Client: The target is a putative NAD(P)H nitroreductase from Flavobacteriia: MQTLLQKIQQRRSIFPKDYTGDAVSSEHMDQILEAARWAPTHKKTQPWKYKVFQGNGLKQLGDFMTAQFVKDSGKAESFKSRKLAEKMQQSSAVVLIFLNRQIKESLPEWEEVAAVSMSVQNMWLTAHDLGYGCYWSSPKSFAKMQEFEAIDLESNDQFLGFLYIGTVDSQPEELPKRKSVEEFVQFIN

The starting design is an 84-residue minibinder: GVPLEELFDQATEEDLDKFVRDNIDLFRAKYPDDMAAIMAAHGAGPGIPADELTDEIIDAILFFLYNNRDDDFEQIINDWVARQ

This is the structural model for those sequences.
Amino acid sequence: MQTLLQKIQQRRSIFPKDYTGDAVSSEHMDQILEAARWAPTHKKTQPWKYKVFQGNGLKQLGDFMTAQFVKDSGKAESFKSRKLAEKMQQSSAVVLIFLNRQIKESLPEWEEVAAVSMSVQNMWLTAHDLGYGCYWSSPKSFAKMQEFEAIDLESNDQFLGFLYIGTVDSQPEELPKRKSVEEFVQFIN
Amino acid sequence: GVPLEELFDQATEEDLDKFVRDNIDLFRAKYPDDMAAIMAAHGAGPGIPADELTDEIIDAILFFLYNNRDDDFEQIINDWVARQ
Repeated sequence: MQTLLQKIQQRRSIFPKDYTGDAVSSEHMDQILEAARWAPTHKKTQPWKYKVFQGNGLKQLGDFMTAQFVKDSGKAESFKSRKLAEKMQQSSAVVLIFLNRQIKESLPEWEEVAAVSMSVQNMWLTAHDLGYGCYWSSPKSFAKMQEFEAIDLESNDQFLGFLYIGTVDSQPEELPKRKSVEEFVQFIN
Repeated sequence: GVPLEELFDQATEEDLDKFVRDNIDLFRAKYPDDMAAIMAAHGAGPGIPADELTDEIIDAILFFLYNNRDDDFEQIINDWVARQ
């Protein structure tokens, strides 16, 4: 049985090209989504909103993203638009990540972005612990999600990217190179 | 380096266009038959200048490179990124 630290060390970005194409069980998806709600937030604003796409929903998302990408680029078809649609089809689930700003609480935006990021990391660690691959993609060019009729958004919802979730044959065991603690920690005694 | 999937995910259409144009001579040297076949399939000569590559040719080259990547390809990308 791995410690919490060992699970944190082992979590990796695993890209859709390496997914095996099986479904995430509803039980496992429930656990992943439950983890999302336990991130800490200032004033308990809980400024996260998620749209979860599975099954036929993945095709709908891919079609929307392809159409938007083509519209934005002016190309009828491109490498990027086809790879984007391909990633949706390779995945077991795709979660659209939104920041739902609680403007009336007067918190700095960075605090609420941080809260959503902790929520996403909770989902990622839980998916990893259940044996899934995950990857948080935040492309520089975003579709205008407010135009996606399949989902309900508030005018102040901000799209933060995709969390791809997929079944994998194995998880990487080798630890990647990381800065040593001394490079980013100072003790004051 | 940066994993290839992250590079392509973060790249704009303009970044990918520039990547192909900047490195077309390297791709011709490494994959001479494949580059010639791609050019011919789109009505172009094998030595078409970088600034005359059409969007269709660039996309075809990107698909080829993505599907046929190897250690040399990753080095080409990393060297190009370092020059940017």

Where do they meet?

Consultant: Binder Phe8, Leu16, Leu62, Phe63 and Tyr66 gather around target Phe79, on a helix that also carries the positively charged Lys80, Arg82, Lys83 and Lys87. The binder's first helix also reaches target Phe15, Lys17, Tyr135 and Ser137. All structures and outcomes here are computed, not measured.

Client: Round one is Leu62Tyr, in the binder's fourth helix, where the leucine rests against target Phe79. What happens?

Consultant: Predicted affinity falls, so the start remains the working design. No reliable bound arrangement emerges; perhaps the larger, more polar tyrosine fits poorly beside Phe79.

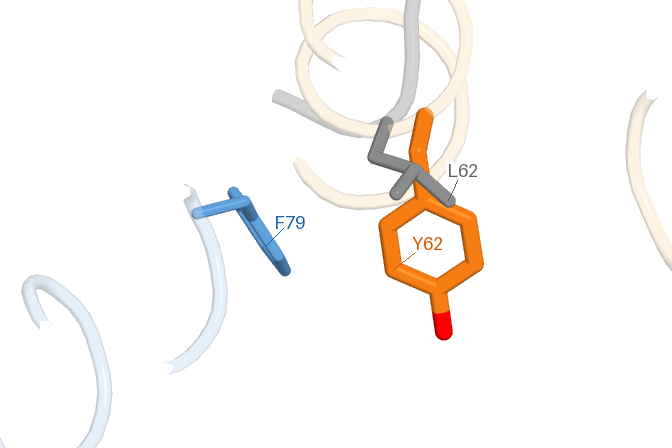
Leu62Tyr is shown near target Phe79, with the old side chain gray, the new one orange and the target blue. Dashes in these pictures mark polar contacts in a single prediction; the text counts only contacts that most of the models share.

Client: Round two pairs Asp9Glu with Tyr66Phe. Asp9, in the first helix, forms a salt bridge with target Lys87 and hydrogen bonds with Tyr135, Ser137 and, through its backbone, Lys80. Tyr66, in the fourth, touches target Phe79 and Lys83.

Consultant: The pair ranks worse and is dropped. Its placement is uncertain. Glutamate's extra carbon might disturb the polar network, but this round cannot separate the swaps.

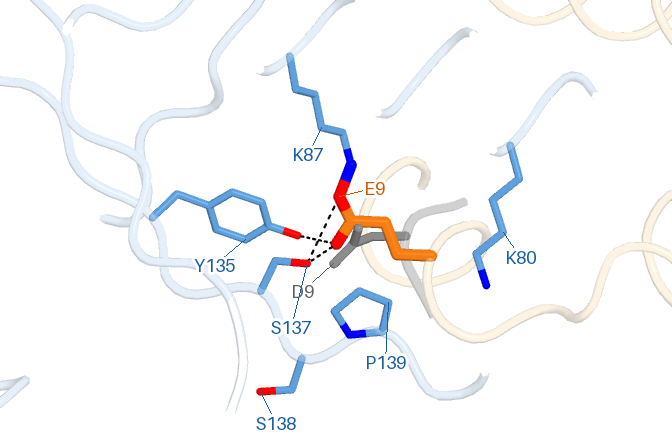
Asp9Glu is shown with target Lys80, Lys87, Tyr135 and Ser137.

Client: What about Phe63Ile? That fourth-helix ring lies against target Phe79 and Arg82.

Consultant: Computed binding holds about level, and Phe63 stays. Isoleucine only grazes those residues, and binder Arg69 stops packing against target Lys17. The ring's contacts seem dispensable.

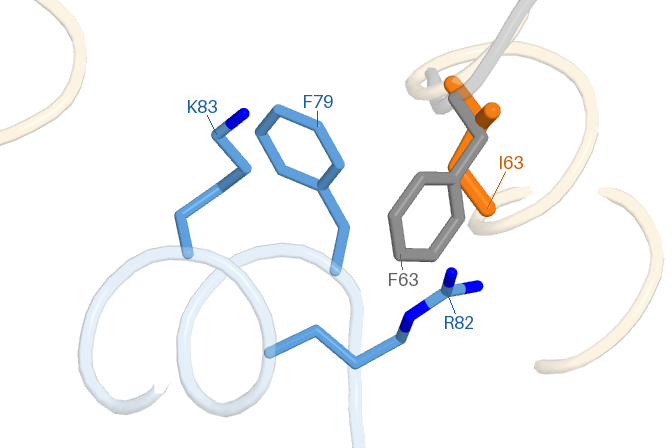
Phe63Ile appears beside target Phe79, Arg82 and Lys83.

Client: Round four combines Asp9Glu, at the link to target Lys87, Tyr135 and Ser137, with Asp15Glu, at a second-helix position lacking a steady target contact.

Consultant: This is predicted to diminish binding, and neither is kept. There is no dependable pose to inspect, but Asp9Glu is common to two setbacks, suggesting that length matters there as well as charge.

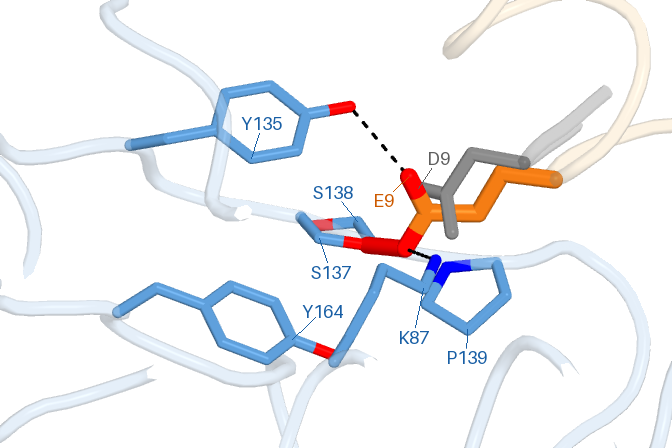
Asp9Glu is drawn among target Lys87, Tyr135, Ser137 and Tyr164.

Client: And Glu13Arg? This second-helix glutamate touches target Phe69, pairs with Lys75 and hydrogen-bonds to Ser78.

Consultant: Computed binding goes down, so Glu13 remains. Arginine's contacts are unresolved, though a positive charge near target Lys75 would plausibly turn attraction into repulsion.

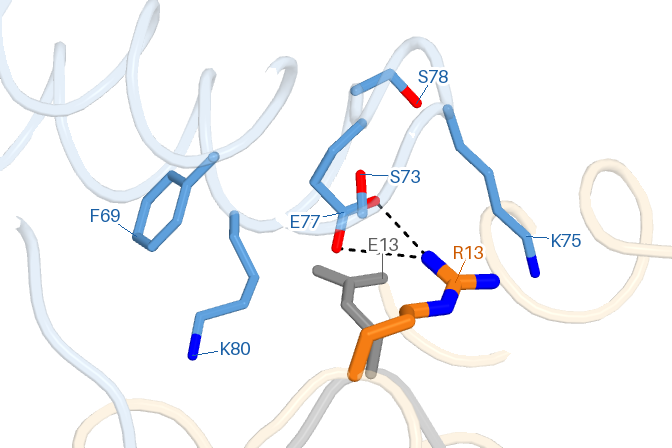
Glu13Arg is shown with target Phe69, Lys75, Ser78 and Lys80.

Client: Round six is Asp70Tyr, in the fifth helix. The aspartate has no consistent partner on the target.

Consultant: Predicted affinity rises sharply, and this becomes the working design. Tyr70 settles against target Lys17, while binder Arg69 loses its like-charge contact with that lysine. The backbones of binder Phe8 and Asp9 gain hydrogen bonds to target Lys80 and Lys140, respectively. A ring can cover lysine's hydrocarbon stem, so better packing and less repulsion may both contribute.

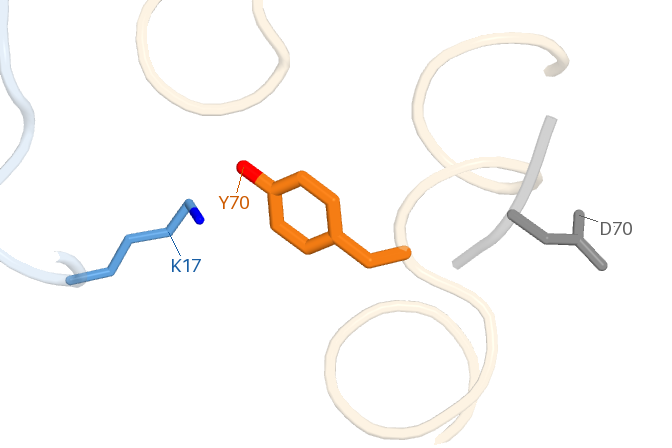
Asp70Tyr appears beside target Lys17, with the old binder laid onto the new pose.

Client: Next come Gln10Glu and Glu13Gln. Gln10, in the first helix, hydrogen-bonds to the backbone of target Ser138; Glu13 now contacts target Phe69, Lys75, Ser78 and Lys80.

Consultant: The variant ranks about the same and is not adopted. Glu10 has no steady contact. Gln13 keeps target Phe69 and Ser78 and bonds to the Lys80 backbone, while binder Asp17 takes over the Lys75 salt bridge. That handover may explain why a neutral residue is tolerated at 13.

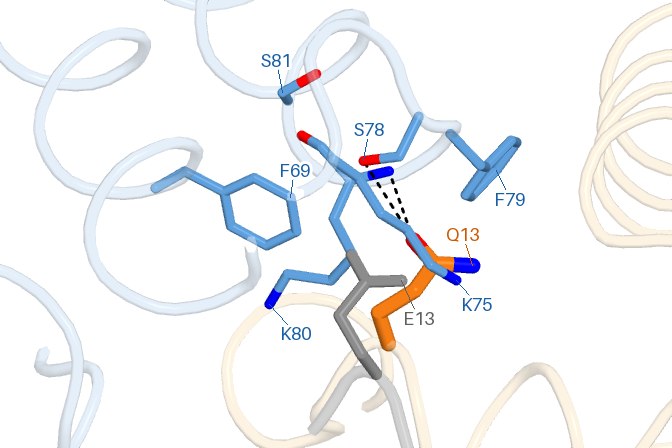
Glu13Gln is drawn with target Phe69, Lys75, Ser78 and Lys80.

Client: Round eight tries Pro3Trp and Asp9Tyr. The loop proline touches target Phe15, and Asp9 engages target Lys87, Tyr135, Ser137 and Lys140.

Consultant: Together they are expected to reduce affinity greatly, and both are discarded. The binder cannot be placed with confidence. A bulky, uncharged residue at 9 probably disrupts the polar network, though the tryptophan could share the blame.

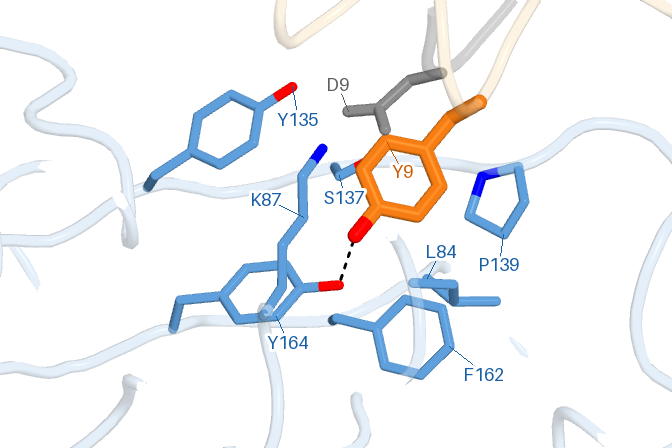
Asp9Tyr is shown among target Lys87, Tyr135, Ser137 and Phe162.

Client: How does Phe8Leu fare? This first-helix residue leans on target Phe79, and its backbone bonds to Lys80.

Consultant: It is predicted to boost binding and joins Tyr70 in the working design. Leucine keeps both contacts, while binder Asp9's backbone bond switches from target Lys140 to Lys80. Those small differences do not clearly explain the gain.

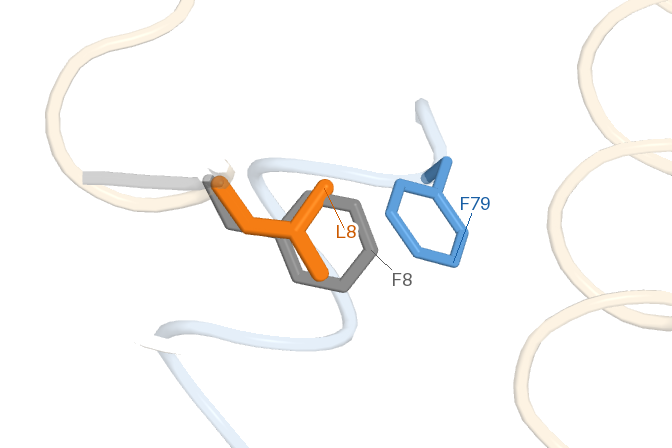
Phe8Leu appears next to target Phe79.

Client: Round ten is Asp9Trp with Tyr70Asp. Asp9 holds target Lys80, Lys87, Tyr135 and Ser137, and Tyr70 covers target Lys17.

Consultant: Predicted affinity falls steeply, so the working design stands. No trustworthy pose results. Undoing the favorable Tyr70 swap and crowding position 9 could each be costly, and their shares are unknown.

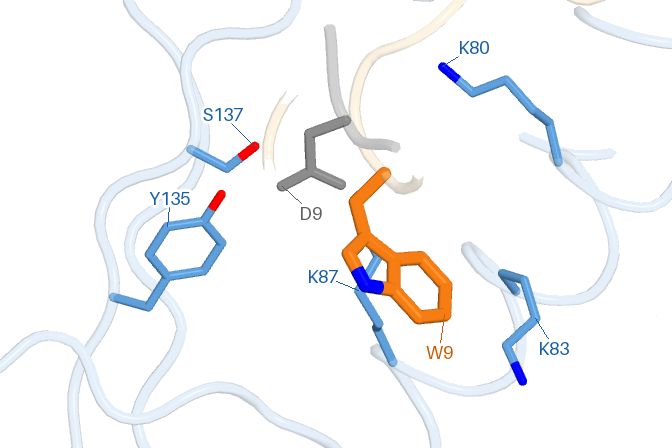
Asp9Trp is laid onto the earlier design's pose, near target Lys80, Lys87, Tyr135 and Ser137.

Client: What of Ile77Met, at a fifth-helix position with no lasting target contact?

Consultant: Predicted affinity hardly moves, and Ile77 stays. Methionine finds no steady partner either, which probably explains the indifference.

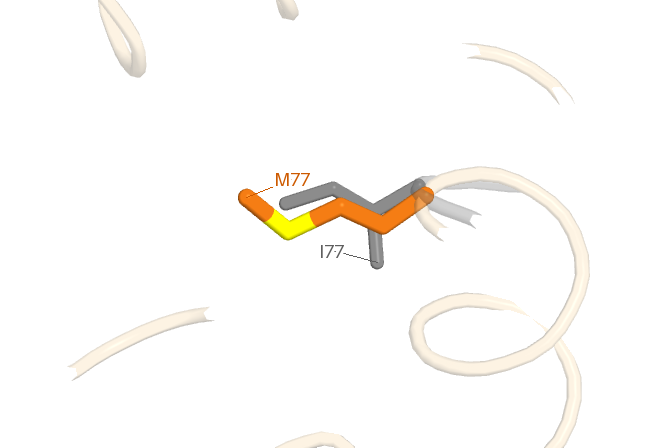
Ile77Met is shown with no target residue close enough to draw.

Client: Round twelve puts Phe63Glu and Asn67Asp into the fourth helix. Phe63 meets target Phe79 and Arg82, while Asn67 just brushes Lys83.

Consultant: Computed binding goes up, and both enter the working design. Glu63 forms salt bridges with target Arg82 and Lys83, despite lying near the like-charged Glu86, and Asp67 also pairs with Lys83. Acids likely suit this basic patch, but neither swap can be credited alone.

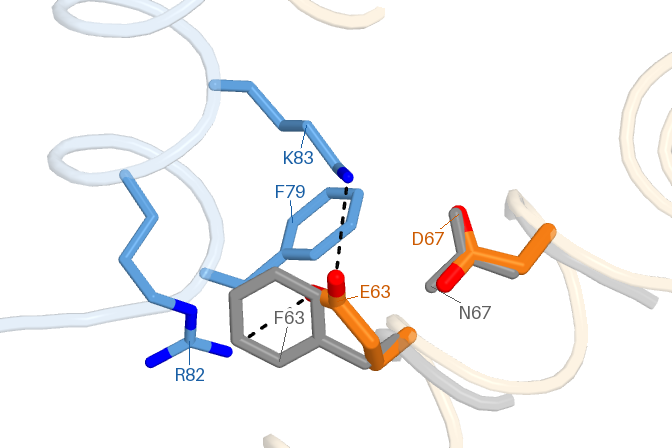
Phe63Glu and Asn67Asp are drawn with target Phe79, Arg82 and Lys83.

Client: And Tyr66Phe by itself? The tyrosine lies against target Phe79 and Lys83.

Consultant: The ranking is essentially unchanged, so Tyr66 remains. Phenylalanine keeps both contacts, implying that the hydroxyl adds little. That casts more suspicion on Asp9Glu in round two, although the surrounding design differs.

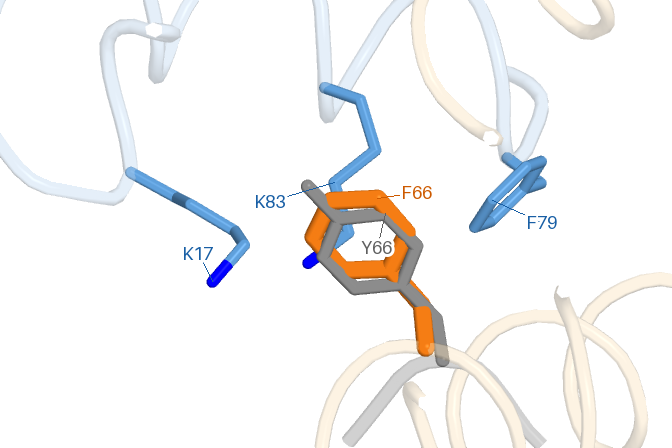
Tyr66Phe appears with target Lys17, Phe79 and Lys83.

Client: Round fourteen joins Leu8Tyr and Glu63Asn. Leu8 contacts target Phe79 and Lys80; Glu63 bridges to target Arg82 and Lys83.

Consultant: Expected affinity stays about where it is, and neither is carried forward. Tyr8 touches target Phe79 and Lys83 but lacks the backbone bond to Lys80, and Asn63 hydrogen-bonds to Arg82. Both positions may be tolerant, or opposing effects may cancel.

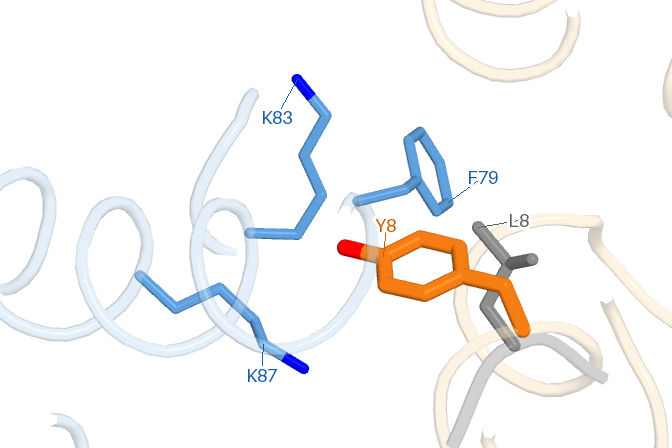
Leu8Tyr is shown beside target Phe79, Lys83 and Lys87.

Client: What about Glu5Val with Asp9Gln? Glu5, in the first helix, touches target Phe15, and Asp9 has its Lys87 salt bridge and bonds to Tyr135 and Ser137.

Consultant: That ranks far worse and is set aside. Val5 contacts target Phe15 and Tyr135. Gln9 still bonds to target Tyr135 and Ser137 and reaches Ser138 and Pro139, but the salt bridge is gone. The lost charge is a likely cause, though Val5's effect is not isolated.

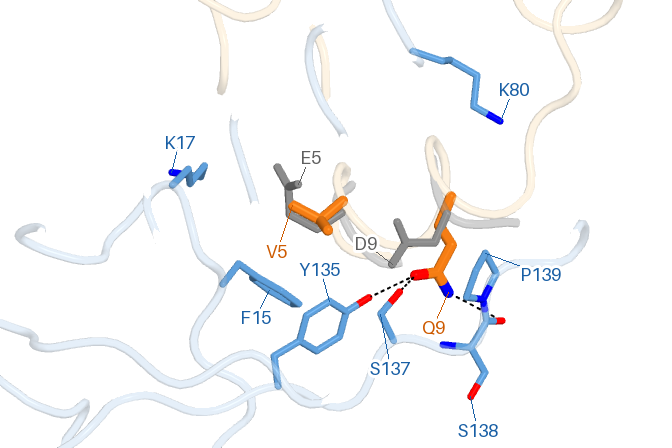
Asp9Gln and Glu5Val are drawn with target Phe15, Tyr135, Ser137, Ser138 and Pro139.

Client: Which design comes out best overall?

Consultant: The one carrying Phe8Leu, Phe63Glu, Asn67Asp and Asp70Tyr, which ranks far better than the start and has a confidently predicted interface: GVPLEELLDQATEEDLDKFVRDNIDLFRAKYPDDMAAIMAAHGAGPGIPADELTDEIIDAILEFLYDNRYDDFEQIINDWVARQ

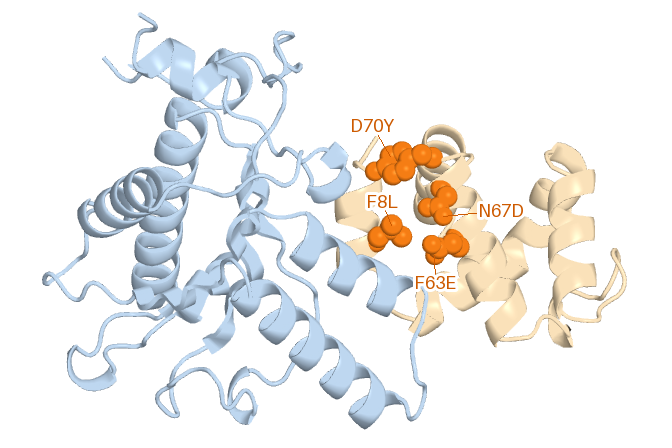
The whole final complex is shown with the target pale blue, the binder pale orange and side chains that differ from the start as orange spheres.

Client: So what does this target want from a binder?

Consultant: The predictions favor a short acid at binder position 9, facing target Lys87, Tyr135 and Ser137. Every variant replacing that aspartate ranks worse, though each carries a second swap. They also favor tyrosine at 70 against target Lys17, hydrophobic packing from binder Leu8, Leu16, Leu62 and a ring at 66 around target Phe79, and acids at 63 and 67, taken together, facing target Arg82 and Lys83. Position 63 appears fairly forgiving. They argue against tyrosine at 62, arginine at 13, aspartate at 70, and longer or uncharged residues at 9.